The target is a eukaryotic acylphosphatase.

Target sequence: METHTYHIRGKVQNVMFRQTLIRAALNRGLRGGATNEKPDKHLVSLTLSGQKNKIDEIINFLKSGQSLNSWHAQAQSVNELPNVIPIEQHQVTTDNVDQFHWNPSVQFYLN

Starting nanobody, numbered sequentially like the target: DVQLVESGGGLVQPGGSLRLSCAASESLSRISAVAWYRQGPGEQRELVAVIFRRGITKYADSVKGRFTISRDNAKNMVYLLMSNLRPEDTAVYYCNRFGGVPWGQGTQVTVSS

The predicted pose of the binder on its target:
């Protein structure tokens, strides 16, 4: 069981980026949280907690530069932070993601 | 990888009821959300209902109050109970992960006018 926090830069706000990541975390038995960092509209912080190999599946997908979903959410860089942002401080978490509005036509490429 | 297979379609009169089934090949706990979609003749595929792992459900406005999505984790099944069916509900219905690709063959529901 490991917990890591990352800064992710790219096309990451207003494209269901946080929701896509957190649903992918749920599908892997992870806990997690993601936050749009102000004032930088291209920056998200992400905390993942669980099995290392499952965390790496998500991180490696992000580093590949592939689109996460049909809204073209995409990471350009991923940098691990030295300190963990606790999951409960994040905006979208594995505990609340089901409460967020969803676009009925979205396709998830990271699922 | 969990596969989802839909069944239970058929011919029904307006006002009738029908229950569609979606069988998962493995535990539903590995799927954060399961959705039913439908595609009528000459139409684009549309989301009908979704059920999330924690039991929250959401519906398209056109089916609210008439359709109920549910899950049975012990049987690895997701159901769509369709009540008070209308001719405009005629479509091929698909069960899939929410936002997932590719699509299966679907199950035909025909509501005779």
């Amino acid at each position: 069981m490991e917990t890591h926090t990352y800064h992710i830069r790219g096309k990451v706000q207003n494209v269901m980026f946080r929701q896509t990541l957190i649903r992918a975390a749920l599908n892997r038995g992870l806990r997690g949280g993601a936050t749009n960092e102000k004032p930088d509209k291209h920056l998200v912080s992400l905390t993942l907690s669980g099995q290392k190999n499952k965390i790496d599946e998500i991180i490696n997908f992000l580093k590949s530069g592939q689109s996460l979903n049909s809204w073209h959410a995409q990471a350009q860089s991923v940098n691990e932070l030295p300190n963990v942002i606790p999951i409960e401080q994040h905006q979208v978490t594995t505990d609340n993601v089901d409460q967020f509005h969803w676009n009925p036509s979205v396709q998830f490429y990271l699922n | 990888d969990v596969q989802l297979v839909e069944s239970g379609g058929g011919l029904v009169q307006p006002g009738g009821s029908l229950r569609l089934s979606c069988a998962a090949s493995e535990s539903l706990s590995r799927i954060s959300a399961v959705a039913w979609y439908r595609q009528g003749p000459g139409e684009q595929r549309e989301l009908v209902a979704v059920i999330f792992r924690r039991g929250i459900t959401k519906y398209a406005d056109s089916v609210k109050g008439r359709f109920t999505i549910s899950r049975d984790n012990a049987k690895n099944m997701v159901y769509l109970l369709m009540s008070n069916l209308r001719p405009e509900d005629t479509a091929v219905y698909y069960c899939n992960r929410f936002g997932g690709v590719p699509w299966g063959q679907g199950t035909q529901v025909t509501v005779s006018s």

All structures and binding outcomes below are computational predictions, and none has been measured.

## Variant 1: R54I and R97Y

Against the target, the R54I/R97Y variant is predicted to perform far worse than its parent, the starting nanobody. In the parent, CDR2 Arg54 forms a salt bridge with target Asp95, and CDR3 Arg97 grazes target Asn27 and Asn111. The variant cannot be placed reliably. Isoleucine cannot preserve the salt bridge, but either mutation could be responsible.

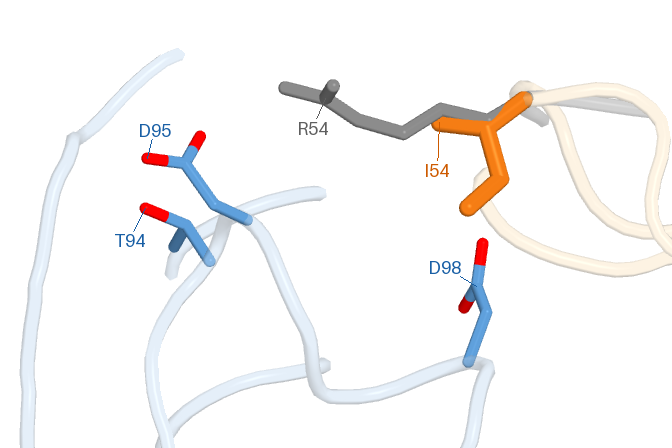
R54I overlaid on the parent's pose near target Thr94, Asp95 and Asp98, with the old side chain gray, the new one orange and target residues blue. The close-ups each come from a single predicted structure, whose polar contacts are dashed; a bond that most other predictions lack is treated as absent in the text.

## Variant 2: R54K and F98Y

The pair R54K and F98Y helps predicted binding. Lys54 trades the salt bridge for a hydrogen bond to the backbone of target Asp95. In CDR3, Tyr98 retains the phenylalanine's packing against target Trp102, Val106 and Phe108, adds Arg23 and Asn103, and hydrogen-bonds to the Asn103 backbone. The added hydroxyl may help, although neither mutation is tested alone. This variant becomes the parent.

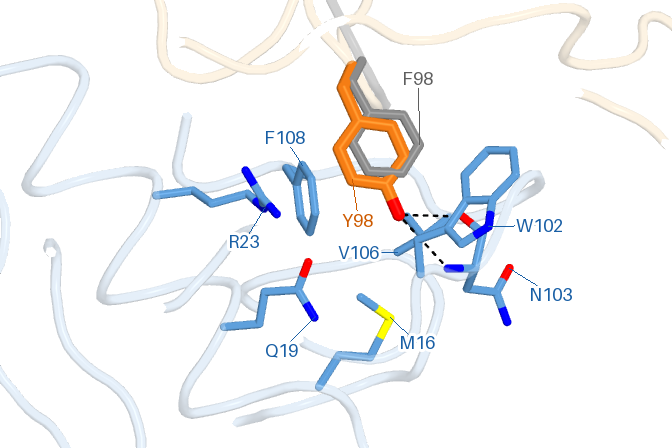
F98Y with target Arg23, Trp102, Asn103, Val106 and Phe108.

## Variant 3: Y98F and G100S

When Y98F and G100S are applied, binding should weaken sharply. No dependable pose emerges. The reversion removes the hydroxyl that probably bonds to target Asn103, while serine adds a side chain where CDR3 Gly100 brushes target Asn111. Because the starting nanobody accommodates Phe98, G100S may contribute, but the effects are not separated.

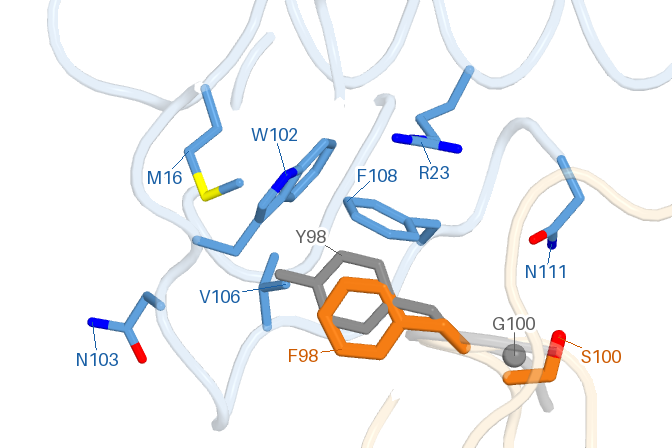
Y98F and G100S with target Trp102, Asn103, Phe108 and Asn111.

## Variant 4: I31N and A33Q

For I31N with A33Q, the computed verdict is strongly destabilizing for binding. The parent's CDR1 residues Ile31 and Ala33 lie just within reach of target Asn27 and Arg23, respectively. Such marginal contacts do not explain why the variant's placement becomes uncertain; the polar replacements may disturb the loop itself.

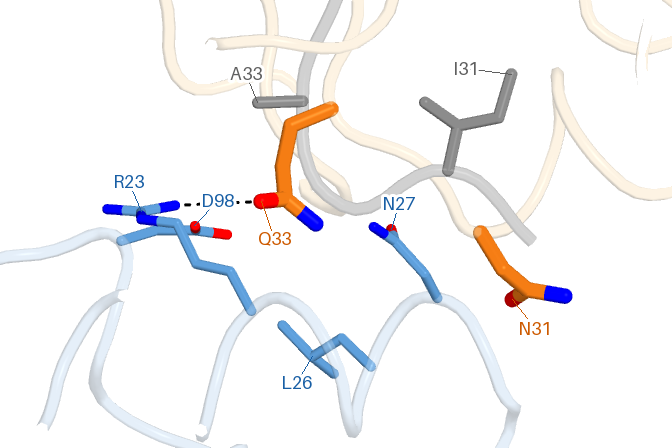
I31N and A33Q near target Arg23, Leu26 and Asn27.

## Variant 5: R53S and Y98M

The R53S/Y98M variant is predicted to outperform the parent. CDR2 Arg53 skims target Leu26 and Asp98, whereas Ser53 makes no persistent contact. Of the tyrosine's contacts, Met98 keeps only target Trp102.

Elsewhere, binder Ser32 gains a hydrogen bond to target Arg23, and binder Lys58 gains one to the backbone of target Asp98. Binder Val50 and Ile56 lose their packing, and Lys54 its bond to target Asp95. Removing an arginine near Arg23 or introducing a flexible methionine might let the nanobody settle differently. Both mutations are carried forward.

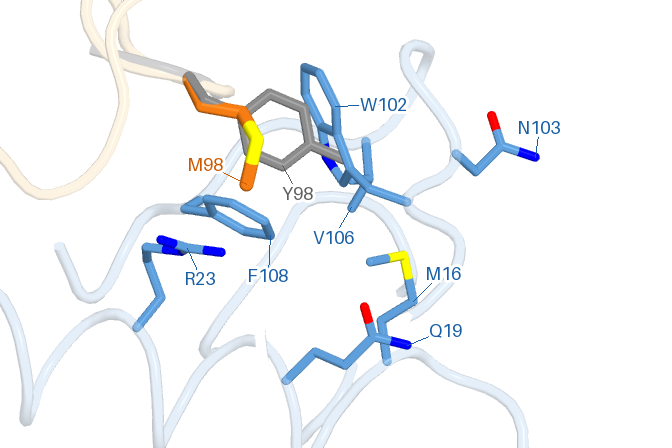
Y98M with target Arg23, Trp102, Asn103, Val106 and Phe108.

## Variant 6: F52L

F52L substantially hurts predicted binding. In CDR2, Phe52 rests against Arg23 and Asp98, both in target helices, and the leucine variant has no well-defined pose. A flat aromatic ring probably spans these residues better than a smaller, branched side chain.

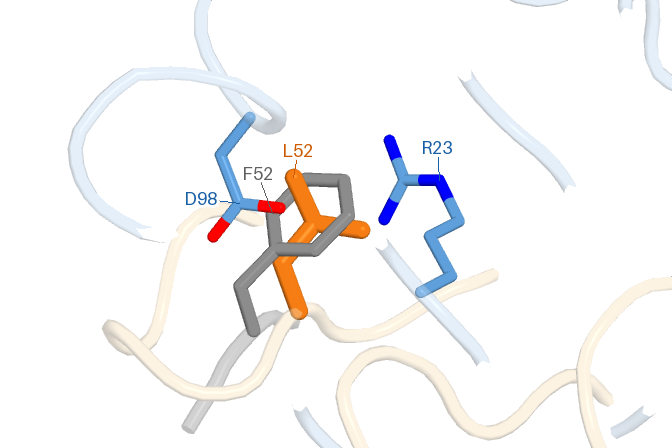
F52L with target Arg23 and Asp98.

## Variant 7: R30N and G99T

With R30N and G99T in place, binding should be much weaker. CDR1 Arg30 is peripheral, just reaching target Asn27, but CDR3 Gly99 forms a main-chain hydrogen bond with the backbone of target Phe108. The variant yields no trustworthy pose. Threonine may obstruct this close approach, although R30N cannot be excluded.

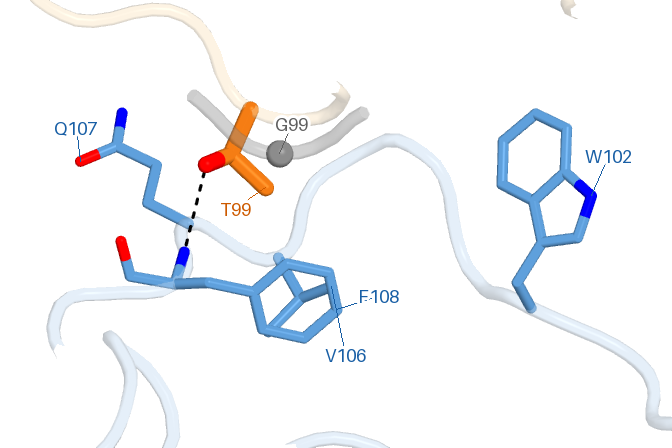
G99T near target Val106, Gln107 and Phe108.

## Variant 8: R97M

R97M is computed to destabilize binding. Arg97 packs against target Asn111 in the current parent, whereas Met97 only brushes Asn111 and Asn27. New packing between binder Val101 and target Tyr109 does not compensate. Arginine's long, polar side chain appears better suited to these amide neighbors.

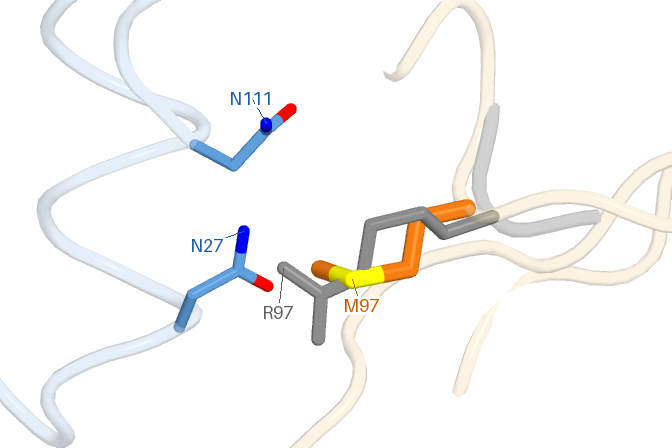
R97M with target Asn27 and Asn111.

## Variant 9: F52Y and R97P

Against the target, F52Y/R97P is expected to perform far below the parent. Its binding geometry is unresolved. Tyrosine adds a hydroxyl to the ring lying against target Arg23 and Asp98, while proline removes the side chain that meets target Asn111 and constrains the base of CDR3. Either could be disruptive.

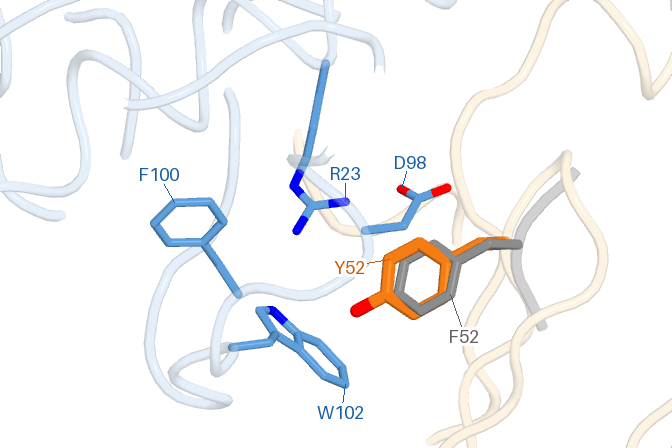
F52Y with target Arg23, Asp98, Phe100 and Trp102.

## Variant 10: A35V

A35V improves predicted binding. Ala35, at the end of CDR1, has no lasting target contact, whereas Val35 just reaches target Trp102. Framework Tyr37 also gains a hydrogen bond to the backbone of target Pro104, and the binder's Met98 backbone gains one to target Asn111. The extra hydrophobic bulk may fill a small gap and steady neighboring residues. This variant becomes the parent.

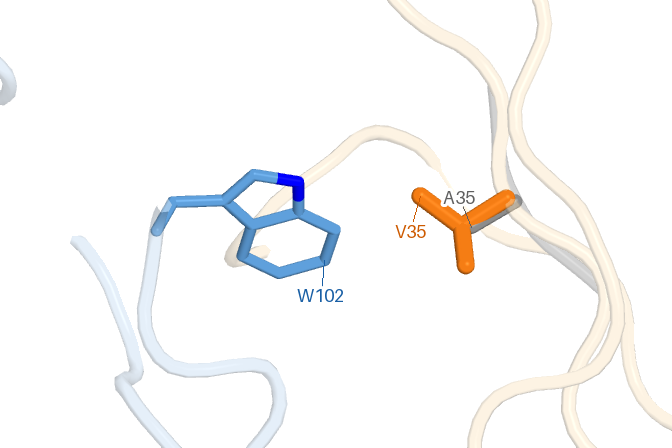
A35V beside target Trp102.

## Variant 11: K54L and G100L

Introducing K54L and G100L should greatly weaken binding. Lys54, now hydrogen-bonded to the backbone of target Thr94, gives way to a leucine that only grazes target Asp98. Leu100 packs against target Asn111 more closely than glycine does.

Binder Arg97 switches from packing to hydrogen bonding with Asn111, and Met98 picks up target Arg23, but the Tyr37 and Met98 hydrogen bonds gained with A35V disappear. As with R54I, losing a positively charged donor may matter, though neither mutation is isolated.

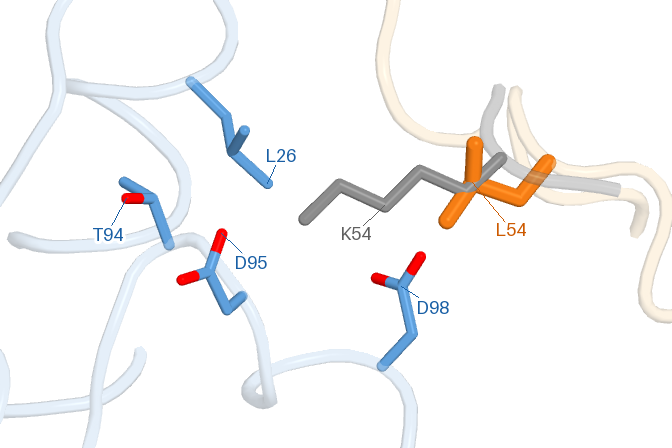
K54L near target Thr94, Asp95 and Asp98.

## Variant 12: S32A and G99D

The predicted effect of S32A with G99D is strongly destabilizing. CDR1 Ser32 hydrogen-bonds to target Arg23 and Asn27 and packs against Leu26; alanine lacks its hydroxyl. Aspartate introduces bulk and charge where binder Gly99 meets the target Phe108 backbone. With no credible pose, the two possible causes remain unresolved.

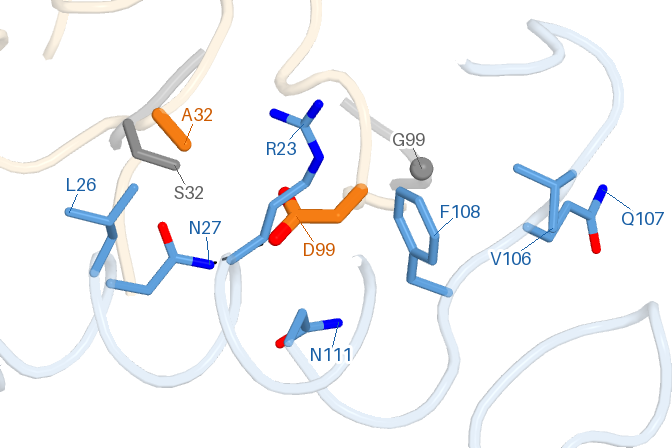
S32A and G99D with target Arg23, Leu26, Asn27 and Phe108.

## Variant 13: F52L

In the Val35 background, the F52L variant is predicted to perform far worse than the parent. This time a pose is available: Leu52 keeps target Asp98 but loses Arg23. Binder Met98 gains packing against Arg23, yet hydrogen bonds from binder Ser32, Lys54 and Met98 to target Arg23, Thr94 and Asn111, respectively, are lost. The ring thus seems to support contacts across all three CDRs.

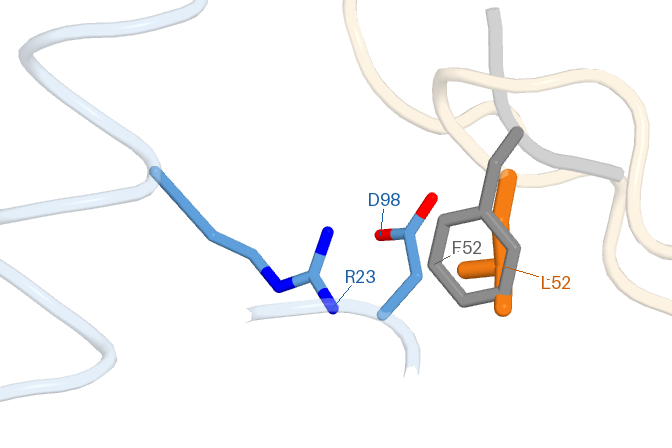
F52L beside target Arg23 and Asp98.

## Variant 14: R30G and F52K

Together, R30G and F52K severely hurt modelled binding. Gly30 touches target Asn27 as lightly as arginine does. Lys52 packs against target Asp98 and hydrogen-bonds to its backbone, but puts a positive charge near target Arg23. Binder Tyr37, Lys54 and Lys58 lose their hydrogen bonds to the target backbone. Repulsion and loss of the ring are plausible causes, though R30G may contribute.

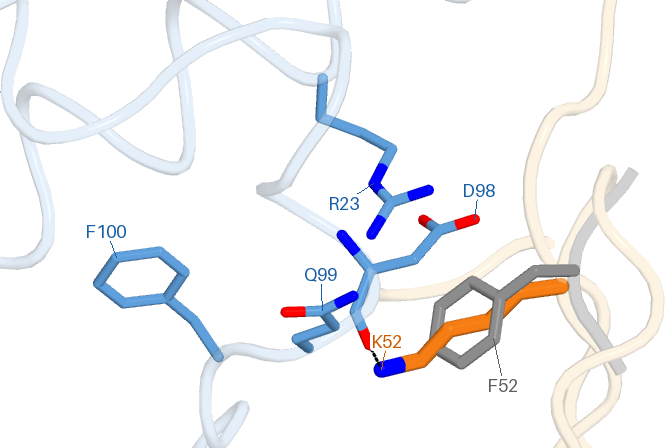
F52K with target Arg23 and Asp98.

## Variant 15: G99V and V101T

When G99V and V101T are combined, binding should fall steeply. The variant has no reliable orientation on the target. Valine adds a branched side chain at the backbone pairing with target Phe108, and threonine makes CDR3 more polar where Val101 packs against target Gln107. Crowding at position 99 would fit the earlier variants, but remains an inference.

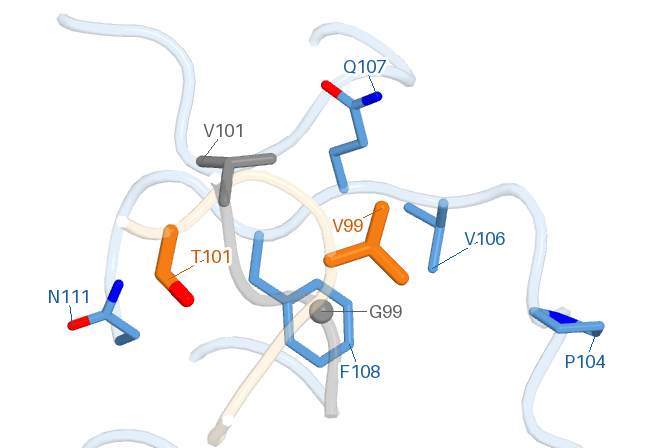
G99V and V101T near target Val106, Gln107 and Phe108.

## Variant 16: S32D and G99N

For S32D with G99N, the prediction is a large destabilization of binding. Aspartate could in principle pair with target Arg23, but may fit poorly where the smaller Ser32 meets target Leu26 and Asn27. Asparagine again replaces the glycine facing target Phe108. No convincing pose is available to distinguish their effects.

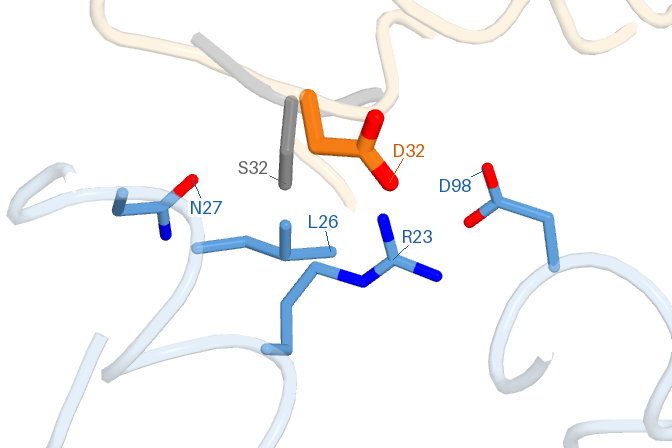
S32D overlaid on the parent's pose near target Arg23, Leu26 and Asn27.

## Best design and target preferences

The best design is variant 10, which carries A35V, R53S, R54K and F98M relative to the start. It is predicted to bind far better than the starting nanobody, with a confidently modelled interface.

Final sequence: DVQLVESGGGLVQPGGSLRLSCAASESLSRISAVVWYRQGPGEQRELVAVIFSKGITKYADSVKGRFTISRDNAKNMVYLLMSNLRPEDTAVYYCNRMGGVPWGQGTQVTVSS

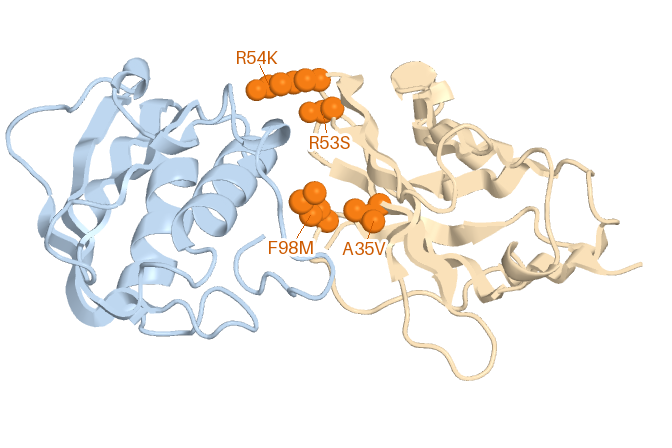
The final complex, with the target pale blue, the binder pale orange and side chains that differ from the start as orange spheres.

Against the target's helices, the predictions favor a small hydrogen-bonding serine at binder position 32, facing Arg23, Leu26 and Asn27, and phenylalanine at 52, spanning Arg23 and Asp98. Lysines at binder positions 54 and 58 supply donors to the backbone of target Thr94 and Asp98.

Along the target loop from Trp102 to Phe108, they favor hydrophobic packing from binder Tyr37, Leu47, Met98 and Val101, with Val35 at the edge of Trp102. Position 98 also accommodates aromatic side chains. Binder Gly99 pairs with the Phe108 backbone, and arginine is preferred to methionine at 97, beside target Asn111.

The clearest mutations to avoid are F52L and R97M, each unfavorable on its own. Paired mutations also argue, less directly, against positive charge near target Arg23, aliphatic residues at binder position 54, and replacing binder Ser32, Gly100 or especially Gly99.